Sequence changes in a minibinder against an S1 motif domain

The target was the S1 motif domain of polyribonucleotide nucleotidyltransferase from Nostoc punctiforme.

Target sequence: GDVYAGRITRIIPIGAFVEFLPGKEGMIHISQLADYRVGKVEDEVAVGDEVIIKVREIDNKGRINLTRL

Starting binder sequence: SSVDDFVDRERLIRESAEILRRYDPDLAELWEKNVKGVLPQQVGQTIFPILVGAGVDEEKKNEIMREVDRVADEILEEARRKRRAASQ

All structures and binding outcomes described here were computed predictions, not experimental measurements.

Step 1 changed F to Y at position 48, in helix 3 of the starting binder, which had no reliable placement on the target. Relative to the start, predicted binding deteriorated. The variant could not be placed reliably either, so no contacts explained the decline, and F48 stayed.

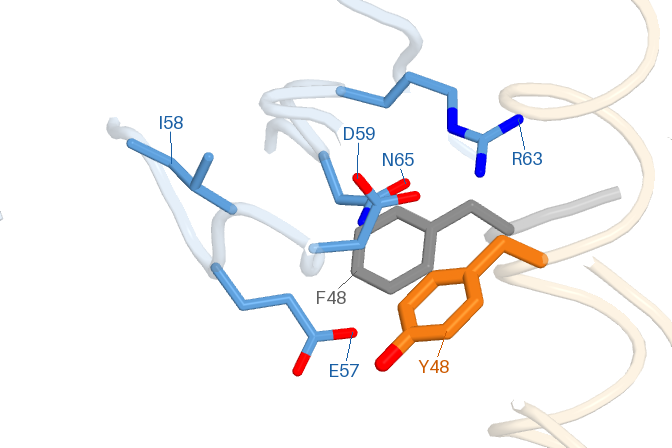
F to Y at position 48, with the old side chain in gray, the new one in orange and target E57, D59, R63 and N65 in blue. In every panel, a dashed line is a polar contact in that particular model; the text counts only contacts that most of the models share.

Step 2 changed P to T at position 49, also in helix 3 and without defined contacts. The change amounted to a large upgrade in predicted binding, and the variant became the running best. The binder now took a definite position, with T49 against target M27 and H29 and hydrogen bonded to target N65. Proline lacks a backbone NH and can distort helices, so threonine may have regularized helix 3 while supplying a small polar side chain.

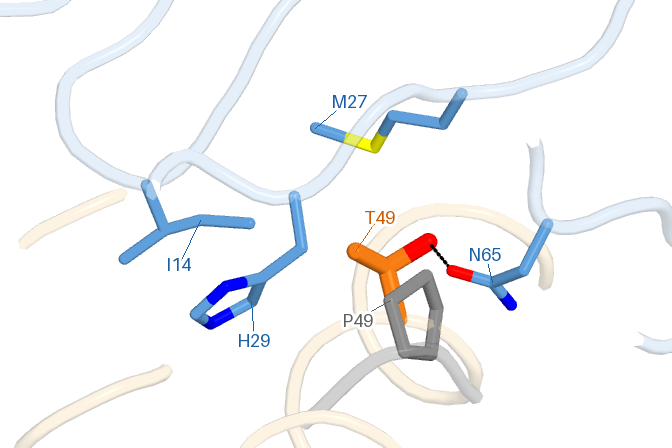
P to T at position 49, with target I14, M27, H29 and N65.

Step 3 changed Q to W at position 42 and Q to D at position 45, both in helix 3. Q42 had rested on target F17 and hydrogen bonded to target E25, while Q45 had lain against target F17, G26 and M27 and hydrogen bonded to the backbone of target I64. Predicted affinity was far lower than that of the running best, and the pair was dropped. The binder no longer docked reliably. A short, charged aspartate may have been a poor substitute on this largely nonpolar patch, although the step did not separate the changes.

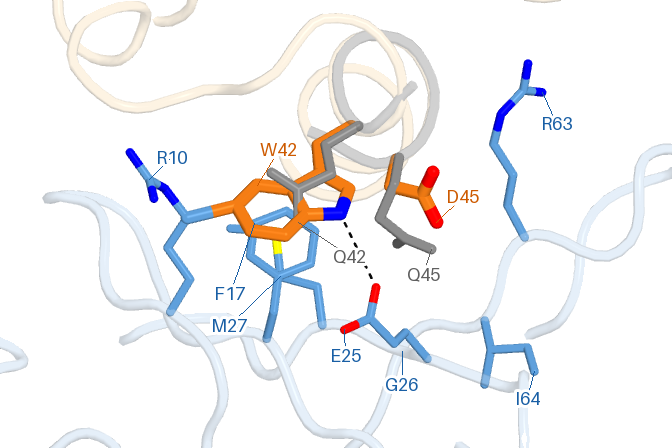
Q to W at position 42 and Q to D at position 45, with target F17, E25, G26, M27 and I64.

Step 4 changed N to Q at position 34, in helix 2, and T to N at position 49. N34 had touched target P13 and I14 and hydrogen bonded to the latter's backbone, and T49 had engaged target M27, H29 and N65. Together the changes pushed predicted binding downward and were not kept. Q34 preserved its predecessor's contacts, and binder L30 reached target I14. N49 still met target M27 and H29 but lacked the hydrogen bond to N65, a possible cause of the decline.

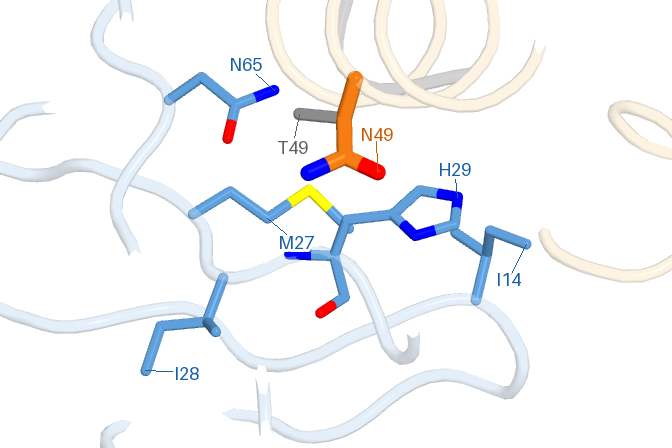
T to N at position 49, with target M27, H29 and N65.

Step 5 changed D to F at position 69, in helix 4, where the aspartate had formed salt bridges with target K61 and R63. Modelled association was strongly disfavored relative to the running best, so D69 stayed. No dependable bound arrangement remained, plausibly because a phenyl ring could not pair with these positive charges.

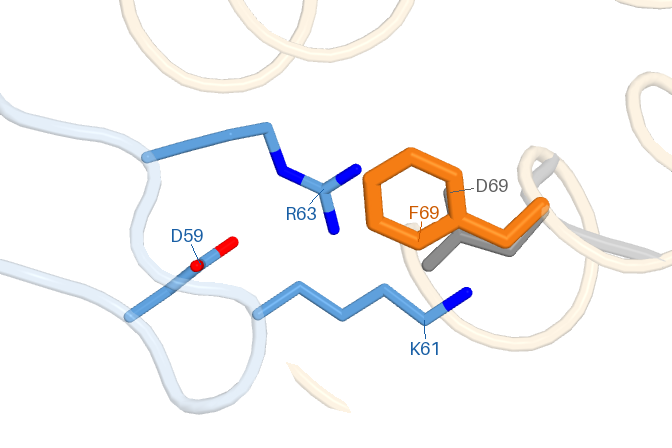
D to F at position 69, laid onto the earlier design's pose, with target D59, K61 and R63.

Step 6 changed E to K at position 58 and K to F at position 61, both in helix 4. Binder E58 had sat near the similarly charged target E57, with which binder K61 had formed a salt bridge. The variant was predicted to rank alongside the running best and was not adopted. Neither new residue contacted the target consistently. Binder Q45 gained a hydrogen bond to target N65 and binder F48 reached target I64, while binder V52 left target N65. Removing a repulsion and an attraction together may have cancelled out.

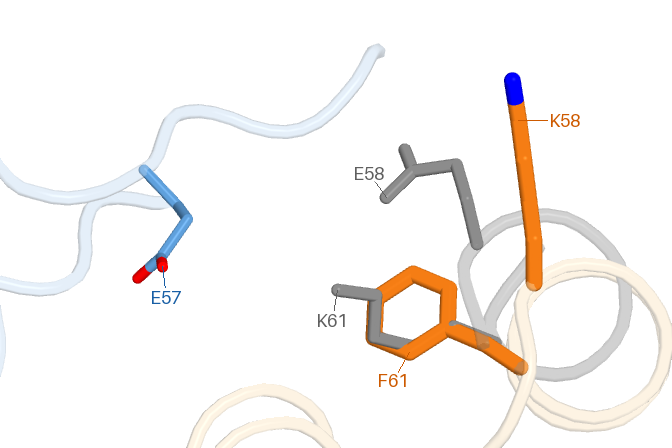
E to K at position 58 and K to F at position 61, with target E57.

Step 7 changed L to Q at position 39, a loop residue that had leaned on target R10. Predicted binding remained essentially unchanged, and L39 was retained. Glutamine made the same contact, suggesting that it did not depend on a hydrophobic side chain.

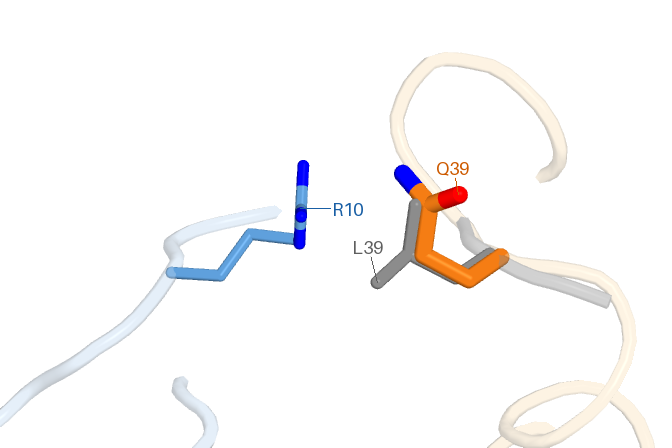
L to Q at position 39, with target R10.

Step 8 changed M to W at position 65, in helix 4, where methionine had lain against target R63. This was a large downgrade in computed binding and was discarded. W65 still met target R63 and binder F48 gained contact with target I64, but binder T49 lost its hydrogen bond to target N65. The rigid indole may have shifted the interface where flexible methionine had adapted to it.

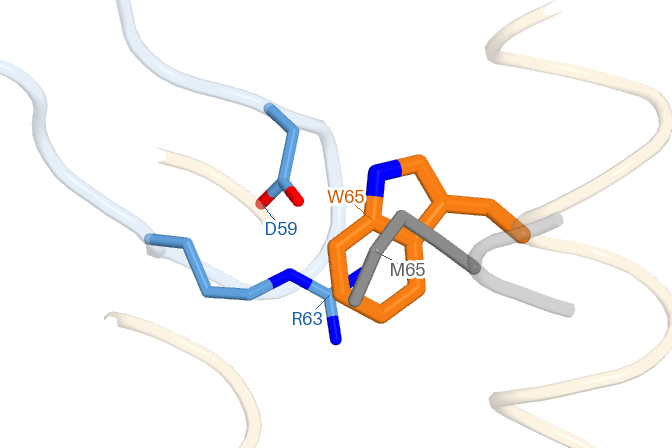
M to W at position 65, with target D59 and R63.

Step 9 changed Q to K at position 42, replacing the glutamine that met target F17 and E25. The variant's predicted affinity was lower than that of the running best, and Q42 stayed. Lysine kept the contact with target F17 and formed a salt bridge with target E25, while binder Q45 exchanged target G26 for R63. The new charge pair apparently did not compensate for losing the neutral amide.

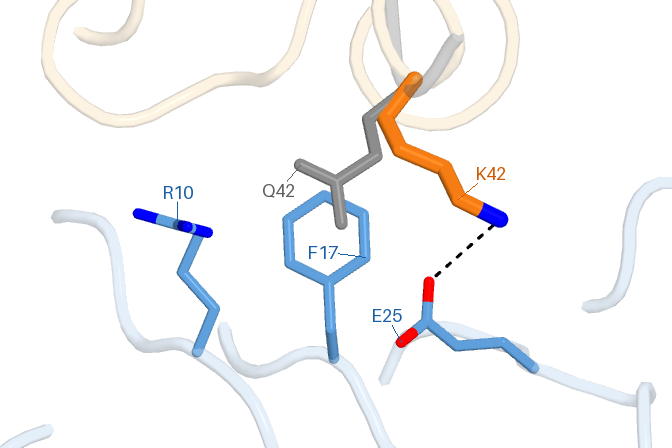
Q to K at position 42, with target R10, F17 and E25.

Step 10 changed Q to Y at position 42, at the same site beside target F17 and E25. The change moved computed binding downward and was set aside. Tyrosine touched both residues and hydrogen bonded to target E25, and binder V52 reached target R56. These contacts did not account for the decline.

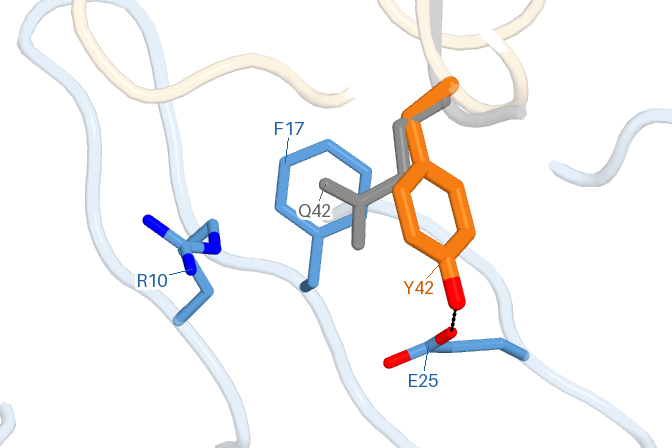
Q to Y at position 42, with target R10, F17 and E25.

Step 11 changed T to W at position 49, where threonine had sat on target M27 and H29 and hydrogen bonded to target N65. Association was predicted to be strongly disfavored, and T49 stayed. Tryptophan kept those interactions, but its neighbors rearranged. Binder F48 lost target E57 and D59, binder Q45 left target G26 for R63 and N65, and binder T46 reached target I12. The bulky ring probably displaced helix 3, so a hydrogen bond alone seemed insufficient here.

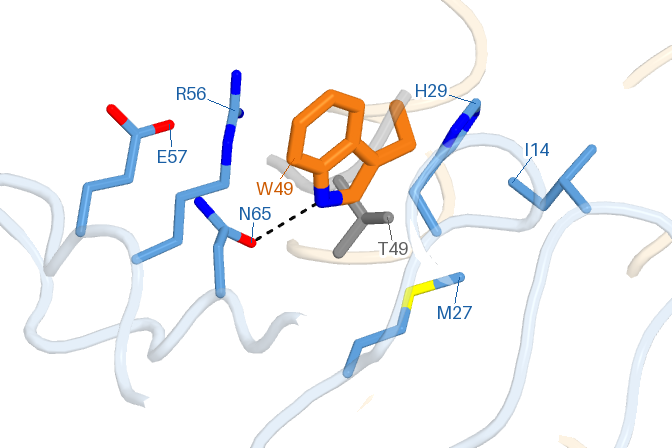
T to W at position 49, with target M27, H29, E57 and N65.

Step 12 changed Q to N at position 45 and T to W at position 49. Q45 had spanned target F17, G26, M27 and the I64 backbone, and T49 had met target M27, H29 and N65. In the predictions the variant ranked far below the running best, and it was dropped. It had no trustworthy docking position. Because W49 alone had already been very costly, the effect of shortening residue 45 could not be judged.

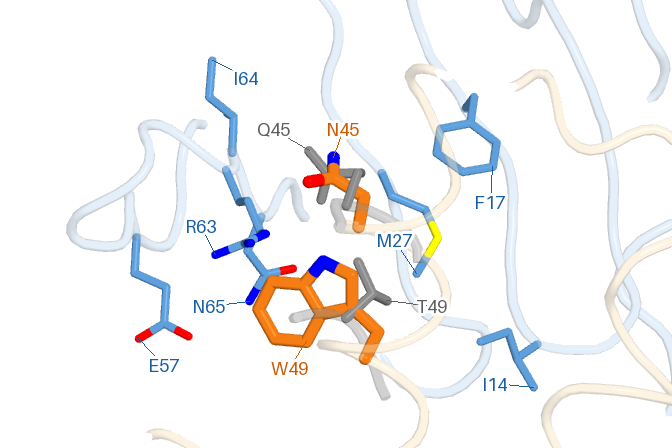
Q to N at position 45 and T to W at position 49, with target F17, M27, I64 and N65.

Step 13 changed G to Y at position 53, in helix 3, and D to W at position 69. G53 had only grazed target H29, whereas D69 had paired with target K61 and R63. Predicted binding deteriorated sharply, and neither change was kept. Y53 contacted target H29, Q32 and R56, hydrogen bonding to the last, and W69 lay against target K61 and R63 without salt bridges. Binder Q45 and V52 also shifted their contacts. Lost charge pairing may have outweighed the added packing, though the tyrosine could also have contributed.

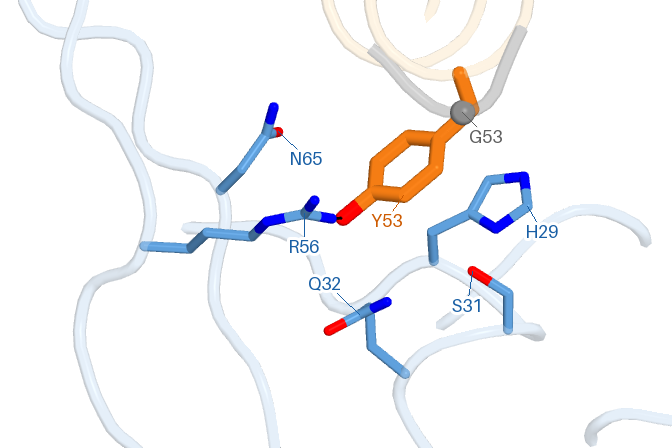
G to Y at position 53, with target H29, Q32 and R56.

Step 14 changed V to E at position 52, in helix 3, and E to H at position 58. V52 had touched target N65, and binder E58 had lain near the negative charge of target E57. The pair was an upgrade to predicted binding and became the running best. E52 kept the contact with target N65 and formed a salt bridge with target R56, despite its own proximity to target E57. H58 made no lasting contact, and binder Q45 added contact with target R63 and a hydrogen bond to target N65. The new salt bridge, the removal of repulsion at position 58, or both could have been responsible.

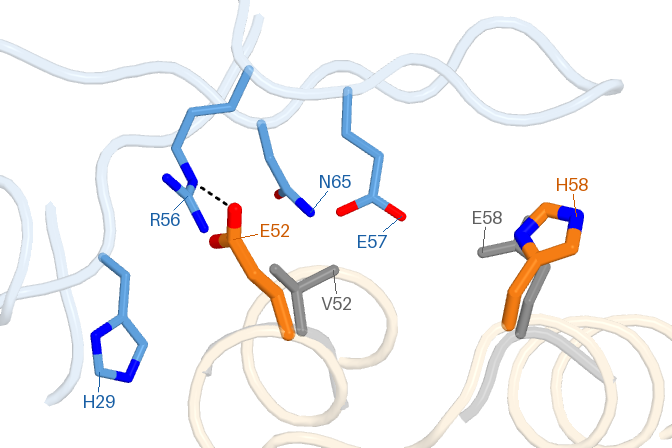
V to E at position 52 and E to H at position 58, with target R56, E57 and N65.

Step 15 changed V to Y at position 38 and L to W at position 39, loop residues that had touched target I12 and R10, respectively. Expected affinity was lower than that of the new running best, and the loop was left as it was. W39 still met target R10, but Y38 had no stable contact. Target R10 lost its hydrogen bond to the backbone of binder G37 and gained one to binder Q42, suggesting that the larger rings had unseated the loop.

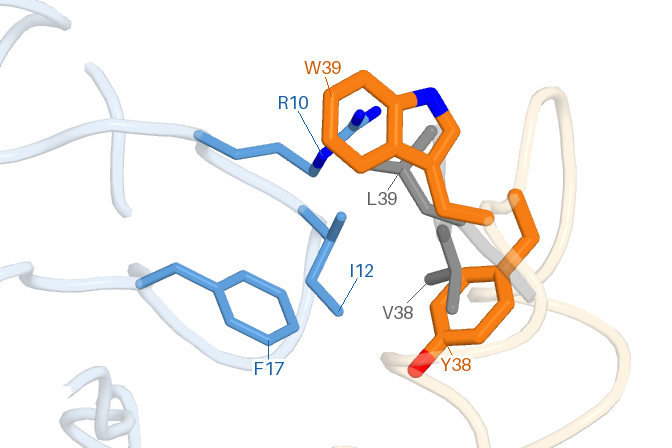
V to Y at position 38 and L to W at position 39, with target R10, I12 and F17.

Step 16 changed N to Q at position 34 alone, where asparagine had contacted target P13 and I14. The change moved predicted binding in neither direction appreciably, and N34 stayed. Glutamine reproduced both the packing and the hydrogen bond to the target backbone, so either amide seemed to serve. This pointed to N49 as the likelier cause of the decline in step 4, although the running best had since changed.

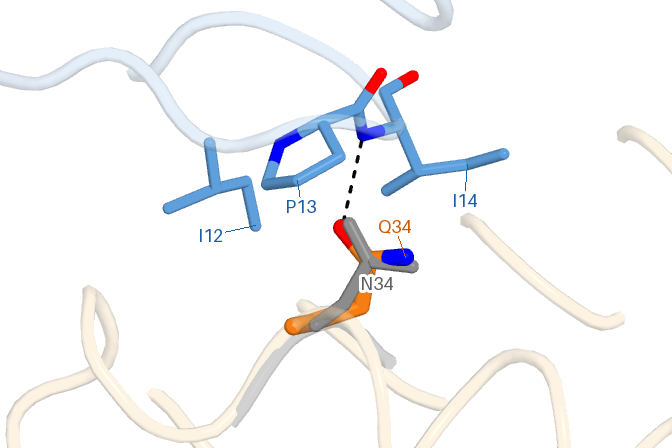
N to Q at position 34, with target I12, P13 and I14.

Step 17 changed D to K at position 69, which in the running best formed a salt bridge with target R63. Computed association was heavily disfavored, and the change was rejected. The binder could no longer be placed with confidence. Lysine probably turned attraction into repulsion near target K61 and R63, consistent with the other losses on replacing D69.

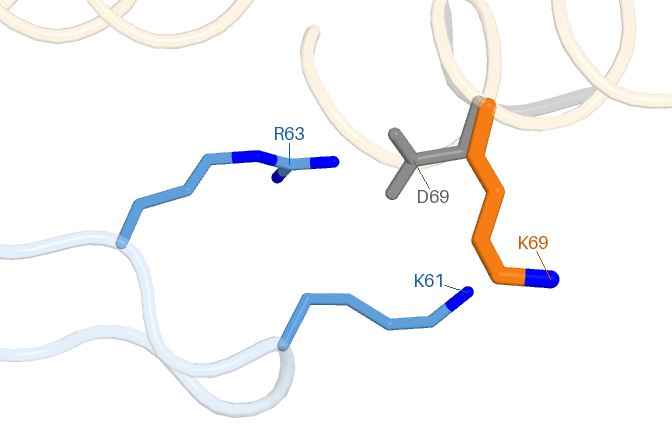
D to K at position 69, laid onto the earlier design's pose, with target K61 and R63.

Step 18 changed Q to W at position 42 alone, where glutamine had touched target F17 and hydrogen bonded to target E25. The variant was predicted to rank below the running best and was not kept. Tryptophan lay against both residues without the hydrogen bond, and binder L39 lost target R10. As with lysine and tyrosine, a larger side chain seemed to fit less well. The milder loss than in step 3 hinted that D45 had contributed there.

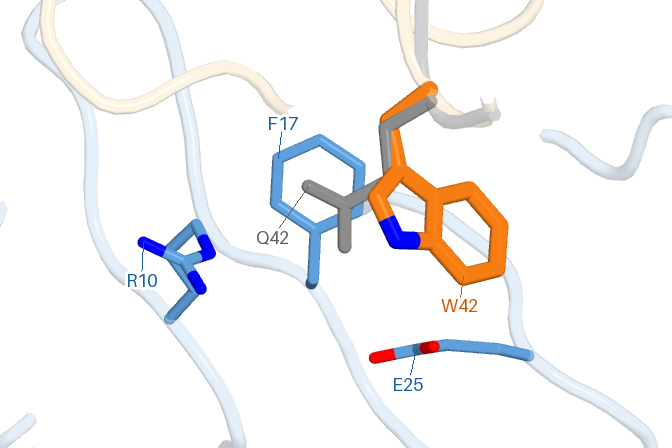
Q to W at position 42, with target R10, F17 and E25.

Step 19 changed N to S at position 34 and Q to K at position 42. N34 had engaged target P13 and I14, and Q42 target F17 and E25. Relative to the running best, predicted binding deteriorated, and the pair was dropped. S34 touched only target I14, without the backbone hydrogen bond. K42 again formed a salt bridge with target E25 while binder Q45 lost target G26. Since K42 had been unfavorable by itself, the cost of serine remained uncertain.

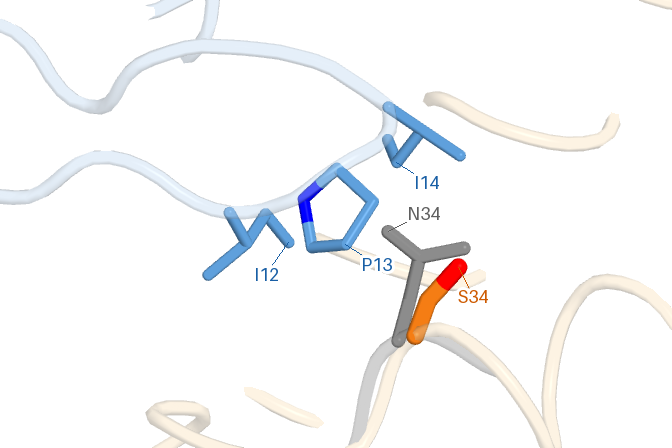
N to S at position 34, with target I12, P13 and I14.

The best design overall came from step 14 and carried P to T at position 49, V to E at position 52 and E to H at position 58. It was predicted to bind far better than the start, with a confidently modelled interface.

Final binder sequence: SSVDDFVDRERLIRESAEILRRYDPDLAELWEKNVKGVLPQQVGQTIFTILEGAGVDHEKKNEIMREVDRVADEILEEARRKRRAASQ

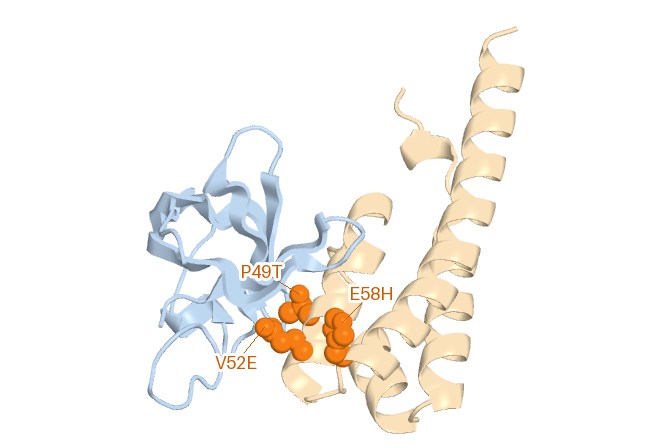
The whole final complex, with the target in pale blue, the binder in pale orange and side chains that differ from the start as orange spheres.

Taken together, the predictions favored a binder that laid helix 3 across the target's strands using polar side chains of modest size. Threonine was preferred at position 49, against target M27, H29 and N65, and glutamine at position 42, beside target F17 and E25. Binder Q45 reached from target F17 to the I64 backbone, although it was never changed alone. Binder F48 rested on target E57, D59, R63 and N65, and binder I50 on target I14.

Around this core, the predictions favored an acidic residue at position 69 facing target R63, and glutamate at position 52 facing target R56, the latter tested only together with H58. They also favored methionine over tryptophan at position 65. Either amide served at position 34, and leucine or glutamine at position 39, in a loop that met target R10 and I12. The choices to avoid were proline at position 49, tryptophan at 49 or 65, lysine or large aromatics at 42, paired aromatics at 38 and 39, and loss of the negative charge at 69. Extra contacts from bulkier side chains repeatedly failed to improve predicted binding.